# A helical minibinder for a Chloroflexia DUF937 protein

The binder covered a largely helical surface of the DUF937 domain-containing protein from a Chloroflexia bacterium. This surface took in the N-terminal helix, the loop after it, and parts of the middle and C-terminal helices. All structures and outcomes here were computed, so they are plausible estimates rather than measurements.

Target sequence: MFDKIKDMLGGTSGGDLGDLSLGGFEKYLEGVTYPIGIDDLMGIIKSNGAPAQLQGVLQSVGAKGKHSFNNQDVLMDSMKGEVSSMM

Starting binder, 94 residues: SRREREREIESLIRLLAIGIELFQILFPRSPFLKYLQRFARKFAGGDEDALESVEEYYRRVREEGGEVEEERIARKFLRIYERLRRLLEEEARA

Here is the predicted structure of the unmutated complex.
Amino acid sequence: MFDKIKDMLGGTSGGDLGDLSLGGFEKYLEGVTYPIGIDDLMGIIKSNGAPAQLQGVLQSVGAKGKHSFNNQDVLMDSMKGEVSSMM
Amino acid sequence: SRREREREIESLIRLLAIGIELFQILFPRSPFLKYLQRFARKFAGGDEDALESVEEYYRRVREEGGEVEEERIARKFLRIYERLRRLLEEEARA
């Protein structure tokens, strides 16, 4: 039982679990210029290596009707709210 | 049934893992990350007081005024952990 837990928790992020990294989600936004539409944004974060879970959050934001983002603060608020909702 | 319980346990573990990963990405400067990381280590190691770390995380977020989304997420971590603990206790007695 706990061995499955170890595997799942240890595999959640290959480099980030014990490291309080500056620029968490921001590193996936390299190359973004605002305003940006969700399709262009998805392409950029995919090319920057965003984990599948993070891509899924952005897809869910779009499914709820948010298709463009005027600045990074709006994007981050949308992503944080969606994670809270999905849980 | 035992199979249903095992499937629910696996689902809740996955949800905790995903939630912690997303929290680290979205709240990288949160002062509360250390409580979630402590929880993850204790729970993965089979430590019986892992719940205390989640309860401490929730209490700290409420007392220190985290972002609204941090408080919502903390409450959900606690509920998921409480359900998971009960299922694990049932599995151990079976």
């Amino acid at each position: 039982m706990f061995d499955k837990i170890k595997d799942m928790l240890g595999g959640t992020s290959g480099g980030d679990l014990g490291d309080l990294s500056l620029g968490g989600f921001e590193k996936y936004l390299e190359g973004v210029t605002y305003p940006i539409g969700i399709d262009d944004l998805m392409g950029i974060i995919k090319s920057n290596g965003a984990p599948a879970q993070l891509q899924g959050v952005l897809q869910s934001v779009g499914a709820k009707g948010k298709h463009s983002f005027n600045n990074q603060d709006v994007l981050m608020d949308s992503m944080k709210g969606e994670v809270s909702s999905m849980m | 049934s035992r199979r249903e319980r095992e499937r629910e346990i696996e689902s809740l573990i996955r949800l905790l893992a995903i939630g912690i990963e997303l929290f680290q990405i979205l709240f990288p400067r949160s002062p509360f990350l250390k409580y979630l990381q402590r929880f993850a280590r204790k729970f993965a190691g089979g430590d019986e007081d892992a719940l205390e770390s989640v309860e401490e995380y929730y209490r700290r977020v409420r007392e220190e005024g985290g972002e609204v989304e941090e408080e919502r997420i903390a409450r959900k971590f606690l509920r998921i952990y409480e359900r998971l603990r009960r299922l694990l206790e049932e599995e151990a007695r079976a």

## The central patch and its rim

The first mutant changed I to S at position 25 in binder helix 1. The isoleucine had rested against target F25 and L54, with a backbone hydrogen bond to F25. When evaluated, the substitution hurt predicted binding and was dropped. No reliable complex emerged. Serine keeps the same backbone groups, so lost hydrophobic bulk was the likelier cause.

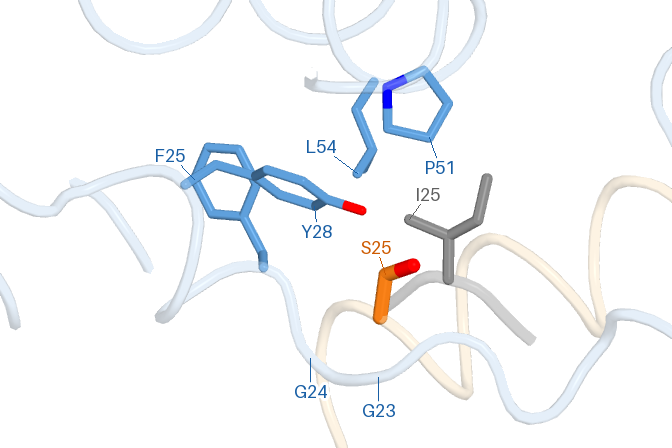
I to S at position 25 near target F25, Y28 and L54, with the old side chain gray, the new one orange and target residues blue. Only one of the repeated predictions is pictured each time, with dashes for its possible hydrogen bonds; the text counts only contacts that most of the models share.

Next came E to V at position 67, a loop residue that had formed a salt bridge with target K80. The prediction was essentially no change in binding, and the starting design remained the running best. Valine found no lasting partner, which suggested that the salt bridge contributed little.

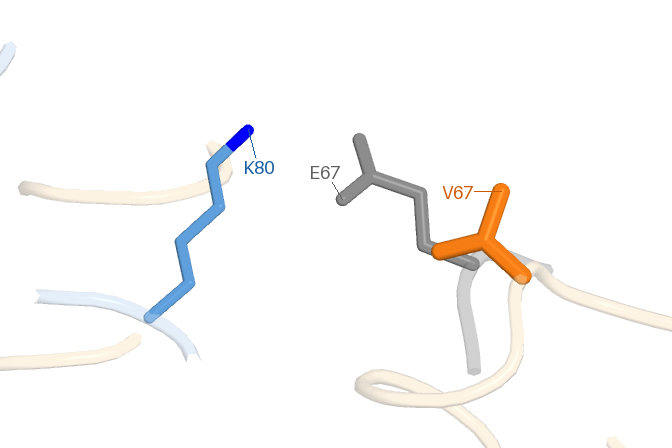
E to V at position 67, beside target K80.

One mutant combined E to A at position 21, L to Y at position 22 and E to D at position 69. Binder E21 had grazed target P51 and Q53, L22 had nestled among target Q53, L54, V57 and V83, and E69 had met target K80, G81 and S84. Compared with the running best, it was predicted to reduce affinity and was set aside. Its placement was uncertain. Tyrosine may have crowded the leucine's site, but that substitution was not tested alone.

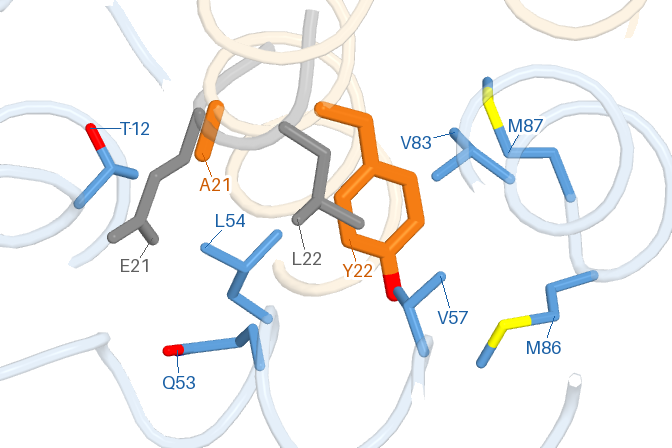
L to Y at position 22 and E to A at position 21, overlaid on the earlier pose near target Q53, L54, V57 and V83.

G to H at position 19 added a side chain where the binder had only brushed target M87. Predicted affinity went up, and the histidine was kept. It lay against M87, plausibly filling space that glycine left empty, although binder I73 and F77 lost contact with that methionine and I13 with target M8.

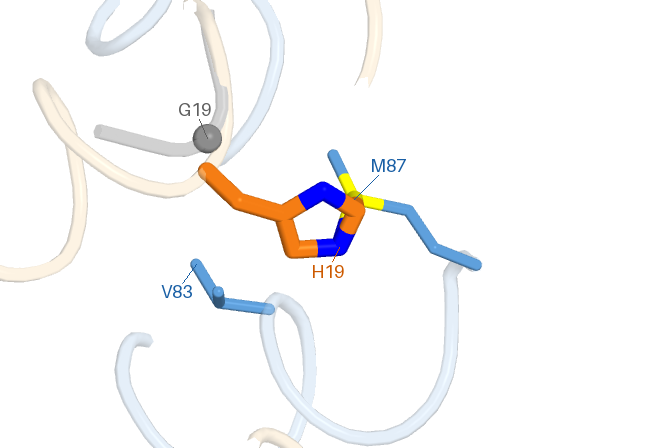
G to H at position 19, with target V83 and M87.

P to S at position 28, G to S at position 45 and I to K at position 80 came together. Only the proline had made a steady contact, with target G24. In the modelled evaluation they helped binding greatly, and all were carried forward. Binder S28 now skimmed target G24, binder K80 skimmed target M87, and S45 had no regular partner, while binder L26 gained target L54. These small shifts did not explain so large a gain or single out a substitution.

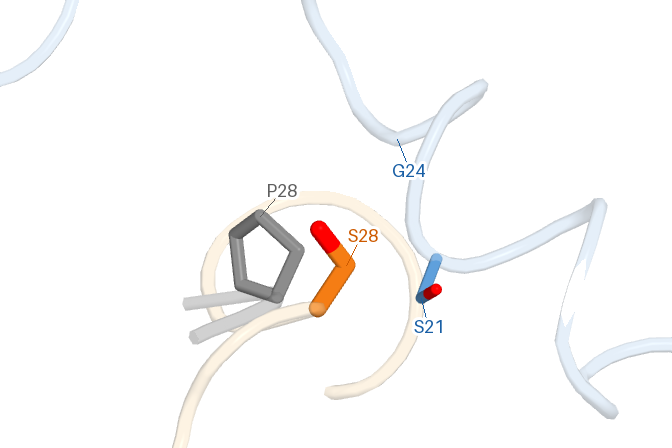
P to S at position 28, near target S21 and G24.

## The target's N-terminal helix

E to P at position 10 replaced a helix 1 glutamate that had paired with target K4. The prediction was enhanced binding, making this the running best. Proline sat against target M8, and binder I13 reached target K4. Binder G46 and E48 also gained hydrogen bonds to the backbones of target F2 and M1, respectively. Proline usually strains a helix, but here a local adjustment may have seated the target's N terminus better.

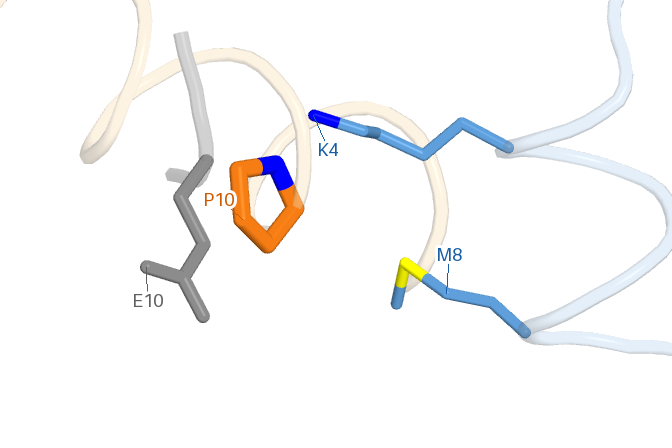
E to P at position 10, with target K4 and M8.

The next mutant carried I to V at position 13, F to E at position 43 and Y to F at position 81. Binder I13 had covered target K4, I5, M8 and L9, F43 had pressed on target I5, L9 and L17, and Y81 had just reached target F2. Against the running best, it was predicted to reduce affinity sharply and was discarded. No dependable pose was found. Putting a carboxylate among hydrophobic side chains was a likely cost, though it could not be separated from the other substitutions.

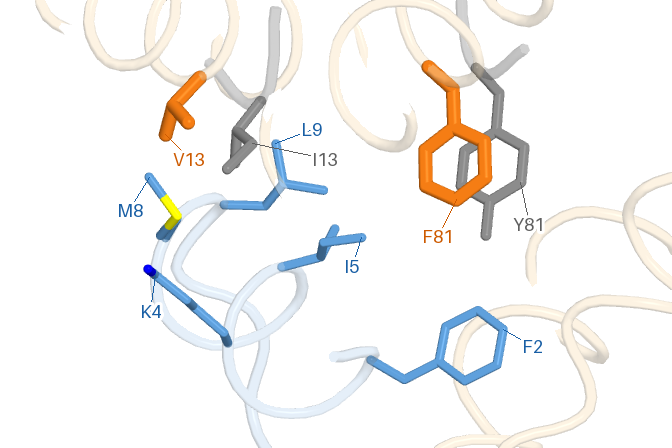
I to V at position 13 and Y to F at position 81, near target F2, I5, M8 and L9.

## The periphery and the target's C terminus

D to S at position 49 altered a helix 3 residue with no consistent target contact. Predicted affinity stayed about the same, and the aspartate was retained. Serine likewise had no partner, consistent with a peripheral position, although binder K80 settled against target M87.

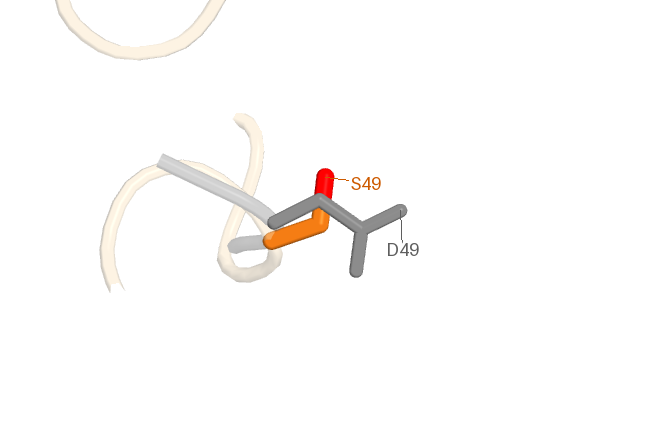
D to S at position 49, with no target residue close enough to draw.

L to V at position 36 in helix 2 was paired with R to E at position 79 in helix 4. Neither original residue had steadily touched the target. On evaluation the pair helped predicted binding, and both were kept. The new residues also stayed off the interface, but binder Q24 gained target L20, and binder R72 took over from K76 in hydrogen bonding to the backbone of target S84. An indirect effect on helix packing was possible, but the contacts did not establish a cause.

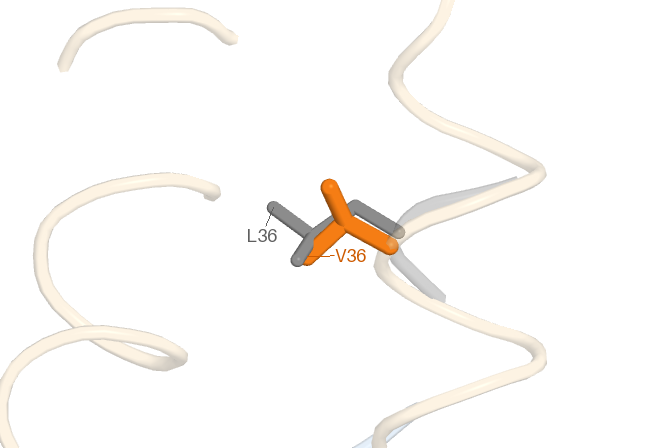
L to V at position 36, with no target residue within drawing range.

R to K at position 72 then replaced the arginine bonded to the backbone of target S84. The computed verdict was no real effect on binding, so arginine stayed. Lysine only grazed S84, while binder K76 gained a hydrogen bond to the backbone of target M87, perhaps compensating.

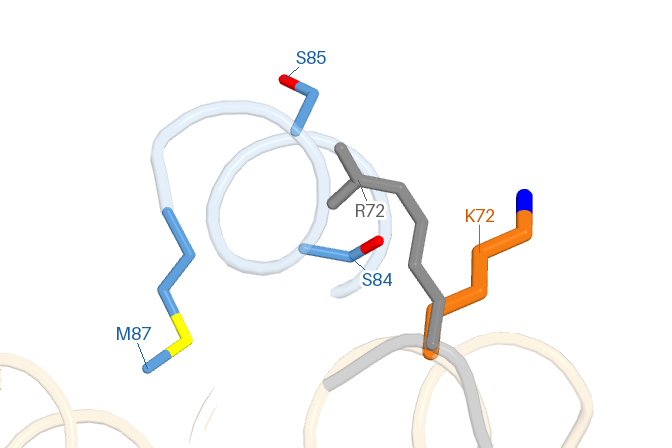
R to K at position 72, beside target S84, S85 and M87.

## Across the central patch and the target's N terminus

Another mutant joined I to M at position 9, L to Q at position 22 and Y to P at position 81. Binder I9 had leaned on target K4, L22 had occupied the patch around target L54, V57 and V83, and Y81 had lightly touched target F2. Relative to the running best, it was expected to lose much affinity and was not kept. It could not be placed reliably. A polar amide in the hydrophobic patch or a proline within helix 4 could each have been responsible.

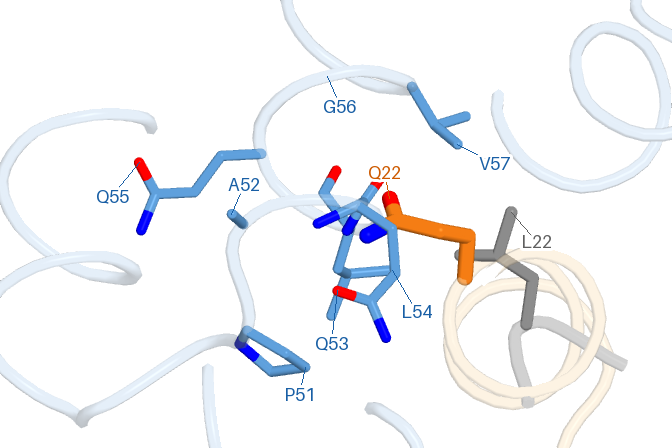
L to Q at position 22, overlaid on the earlier pose near target Q53, L54 and V57.

E to W at position 48 came with R to D at position 85. Both old residues had contacted target F2, and E48 had also touched target M1 and hydrogen bonded to its backbone. Predicted affinity fell steeply, and neither was retained. Tryptophan held F2 but lost M1, aspartate made no lasting contact, and binder I13 and F43 lost target K4 and I5, respectively. The hold on the target's N-terminal region appeared to have loosened.

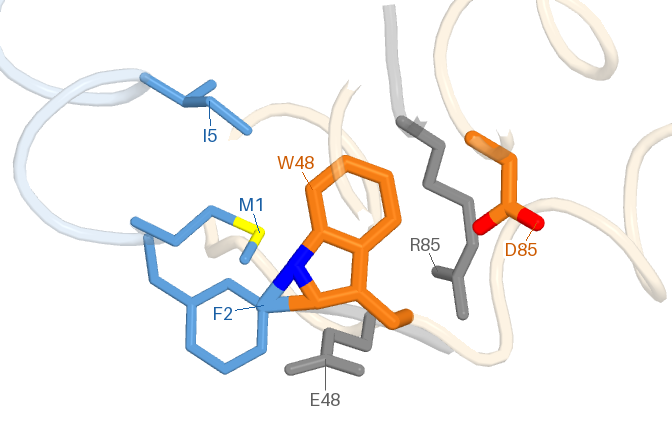
E to W at position 48 and R to D at position 85, with target M1, F2 and I5.

I to F at position 25, E to D at position 69 and R to S at position 85 were evaluated together. The isoleucine had engaged target F25 and L54, the glutamate target G81 and S84, and the arginine target F2. The combination badly hurt modelled binding and was dropped. With no trustworthy pose, the cause remained open, though an aromatic ring may have fitted poorly in the isoleucine's place.

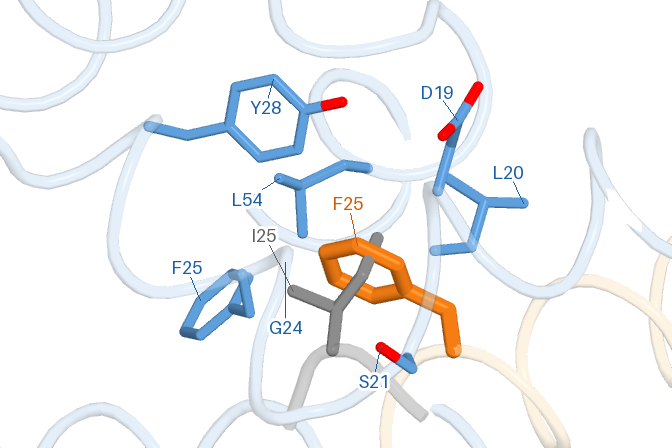
I to F at position 25, near target L20, F25, Y28 and L54.

L to K at position 26 changed a helix 1 leucine that had been surrounded by target F25, L54, M79 and V83. The prediction was greatly reduced binding, and leucine stayed. The mutant had no well-defined bound position, probably because this nonpolar pocket could not make up for stripping water from a charged amine.

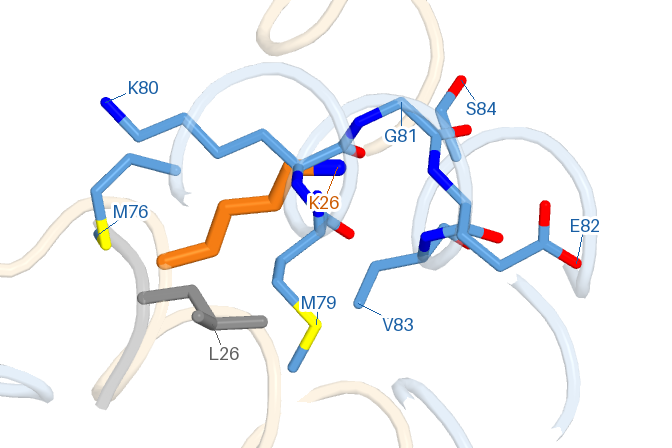
L to K at position 26, overlaid on the earlier pose near target M76, M79, K80 and V83.

I to F at position 13 accompanied R to Y at position 85. The isoleucine had spanned target K4, I5, M8 and L9, and the arginine had lain against target F2. Compared with the running best, the pair was predicted to lower affinity and was set aside. Tyrosine preserved the F2 contact, but phenylalanine kept only I5 and L9. Binder R14 lost target M8, and F43 lost target I5 and L9, suggesting that the ring at position 13 displaced its neighbours.

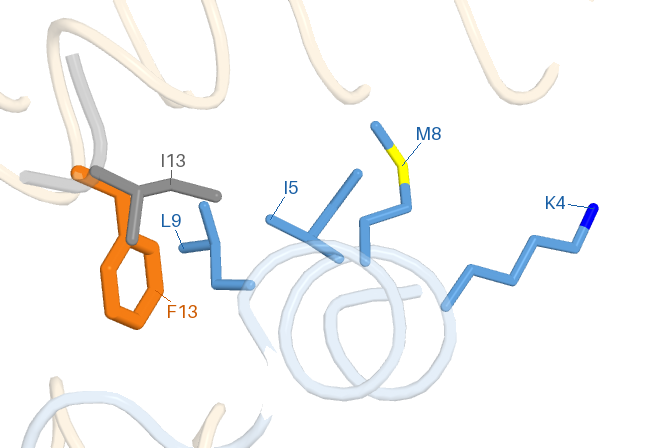
I to F at position 13, with target K4, I5, M8 and L9.

A further mutant combined I to L at position 9, G to S at position 46 and E to R at position 69. Binder I9 had touched target K4, G46 had shared a backbone hydrogen bond with target F2, and E69 had touched target G81 and hydrogen bonded to S84. Predicted affinity dropped markedly, leaving the running best unchanged. Leucine moved to target M8 and arginine formed a salt bridge with target D77, but the hydrogen bonds from positions 46 and 69 disappeared, as did one from binder Q24 to target L17. The loop may have needed glycine's flexibility, though no substitution was isolated.

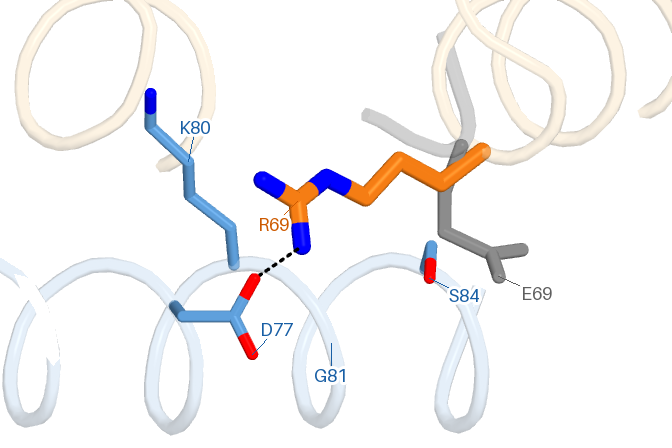
E to R at position 69, near target D77, K80, G81 and S84.

## The whole interface

The best design was the mutant that added V36 and E79 to the earlier H19, S28, S45, K80 and P10. It was predicted to bind far better than the start, with a confidently modelled interface.

Final binder: SRREREREIPSLIRLLAIHIELFQILFSRSPFLKYVQRFARKFASGDEDALESVEEYYRRVREEGGEVEEERIARKFLEKYERLRRLLEEEARA

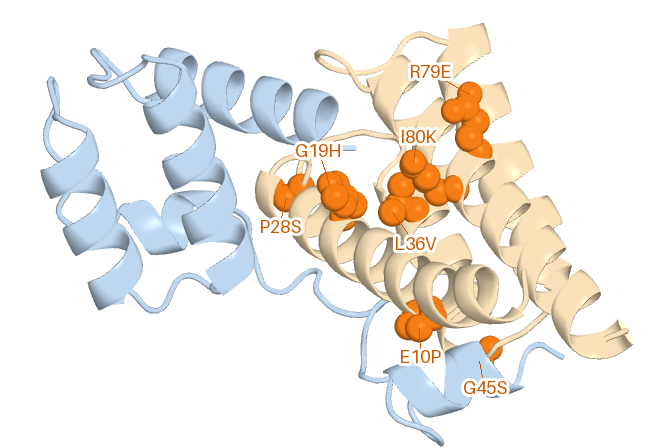
The final complex, with the target pale blue, the binder pale orange and side chains that differ from the start as orange spheres.

The predictions favored aliphatic side chains at binder positions 22, 25 and 26, facing target F25, L54, V57, M79 and V83. Single substitutions argued against a small polar residue at 25 or a charged one at 26, while the case for L22 came from combined mutants. On similarly combined evidence, the target's I5 and L9 were best served by binder I13 and F43.

Around these patches, the predictions favored histidine at binder position 19 against target M87 and proline at 10 against target M8. Binder G46, E48 and R85 held the target's N terminus and looked worth preserving, as did E69 at target S84, although none was varied alone. Binder positions 49, 67 and 72 tolerated the substitutions tried, and salt bridges were a poor guide to outcome. Overall, the predictions favored keeping polar groups out of the hydrophobic contacts and, more tentatively, avoiding aromatic rings at binder positions 13, 22 and 25.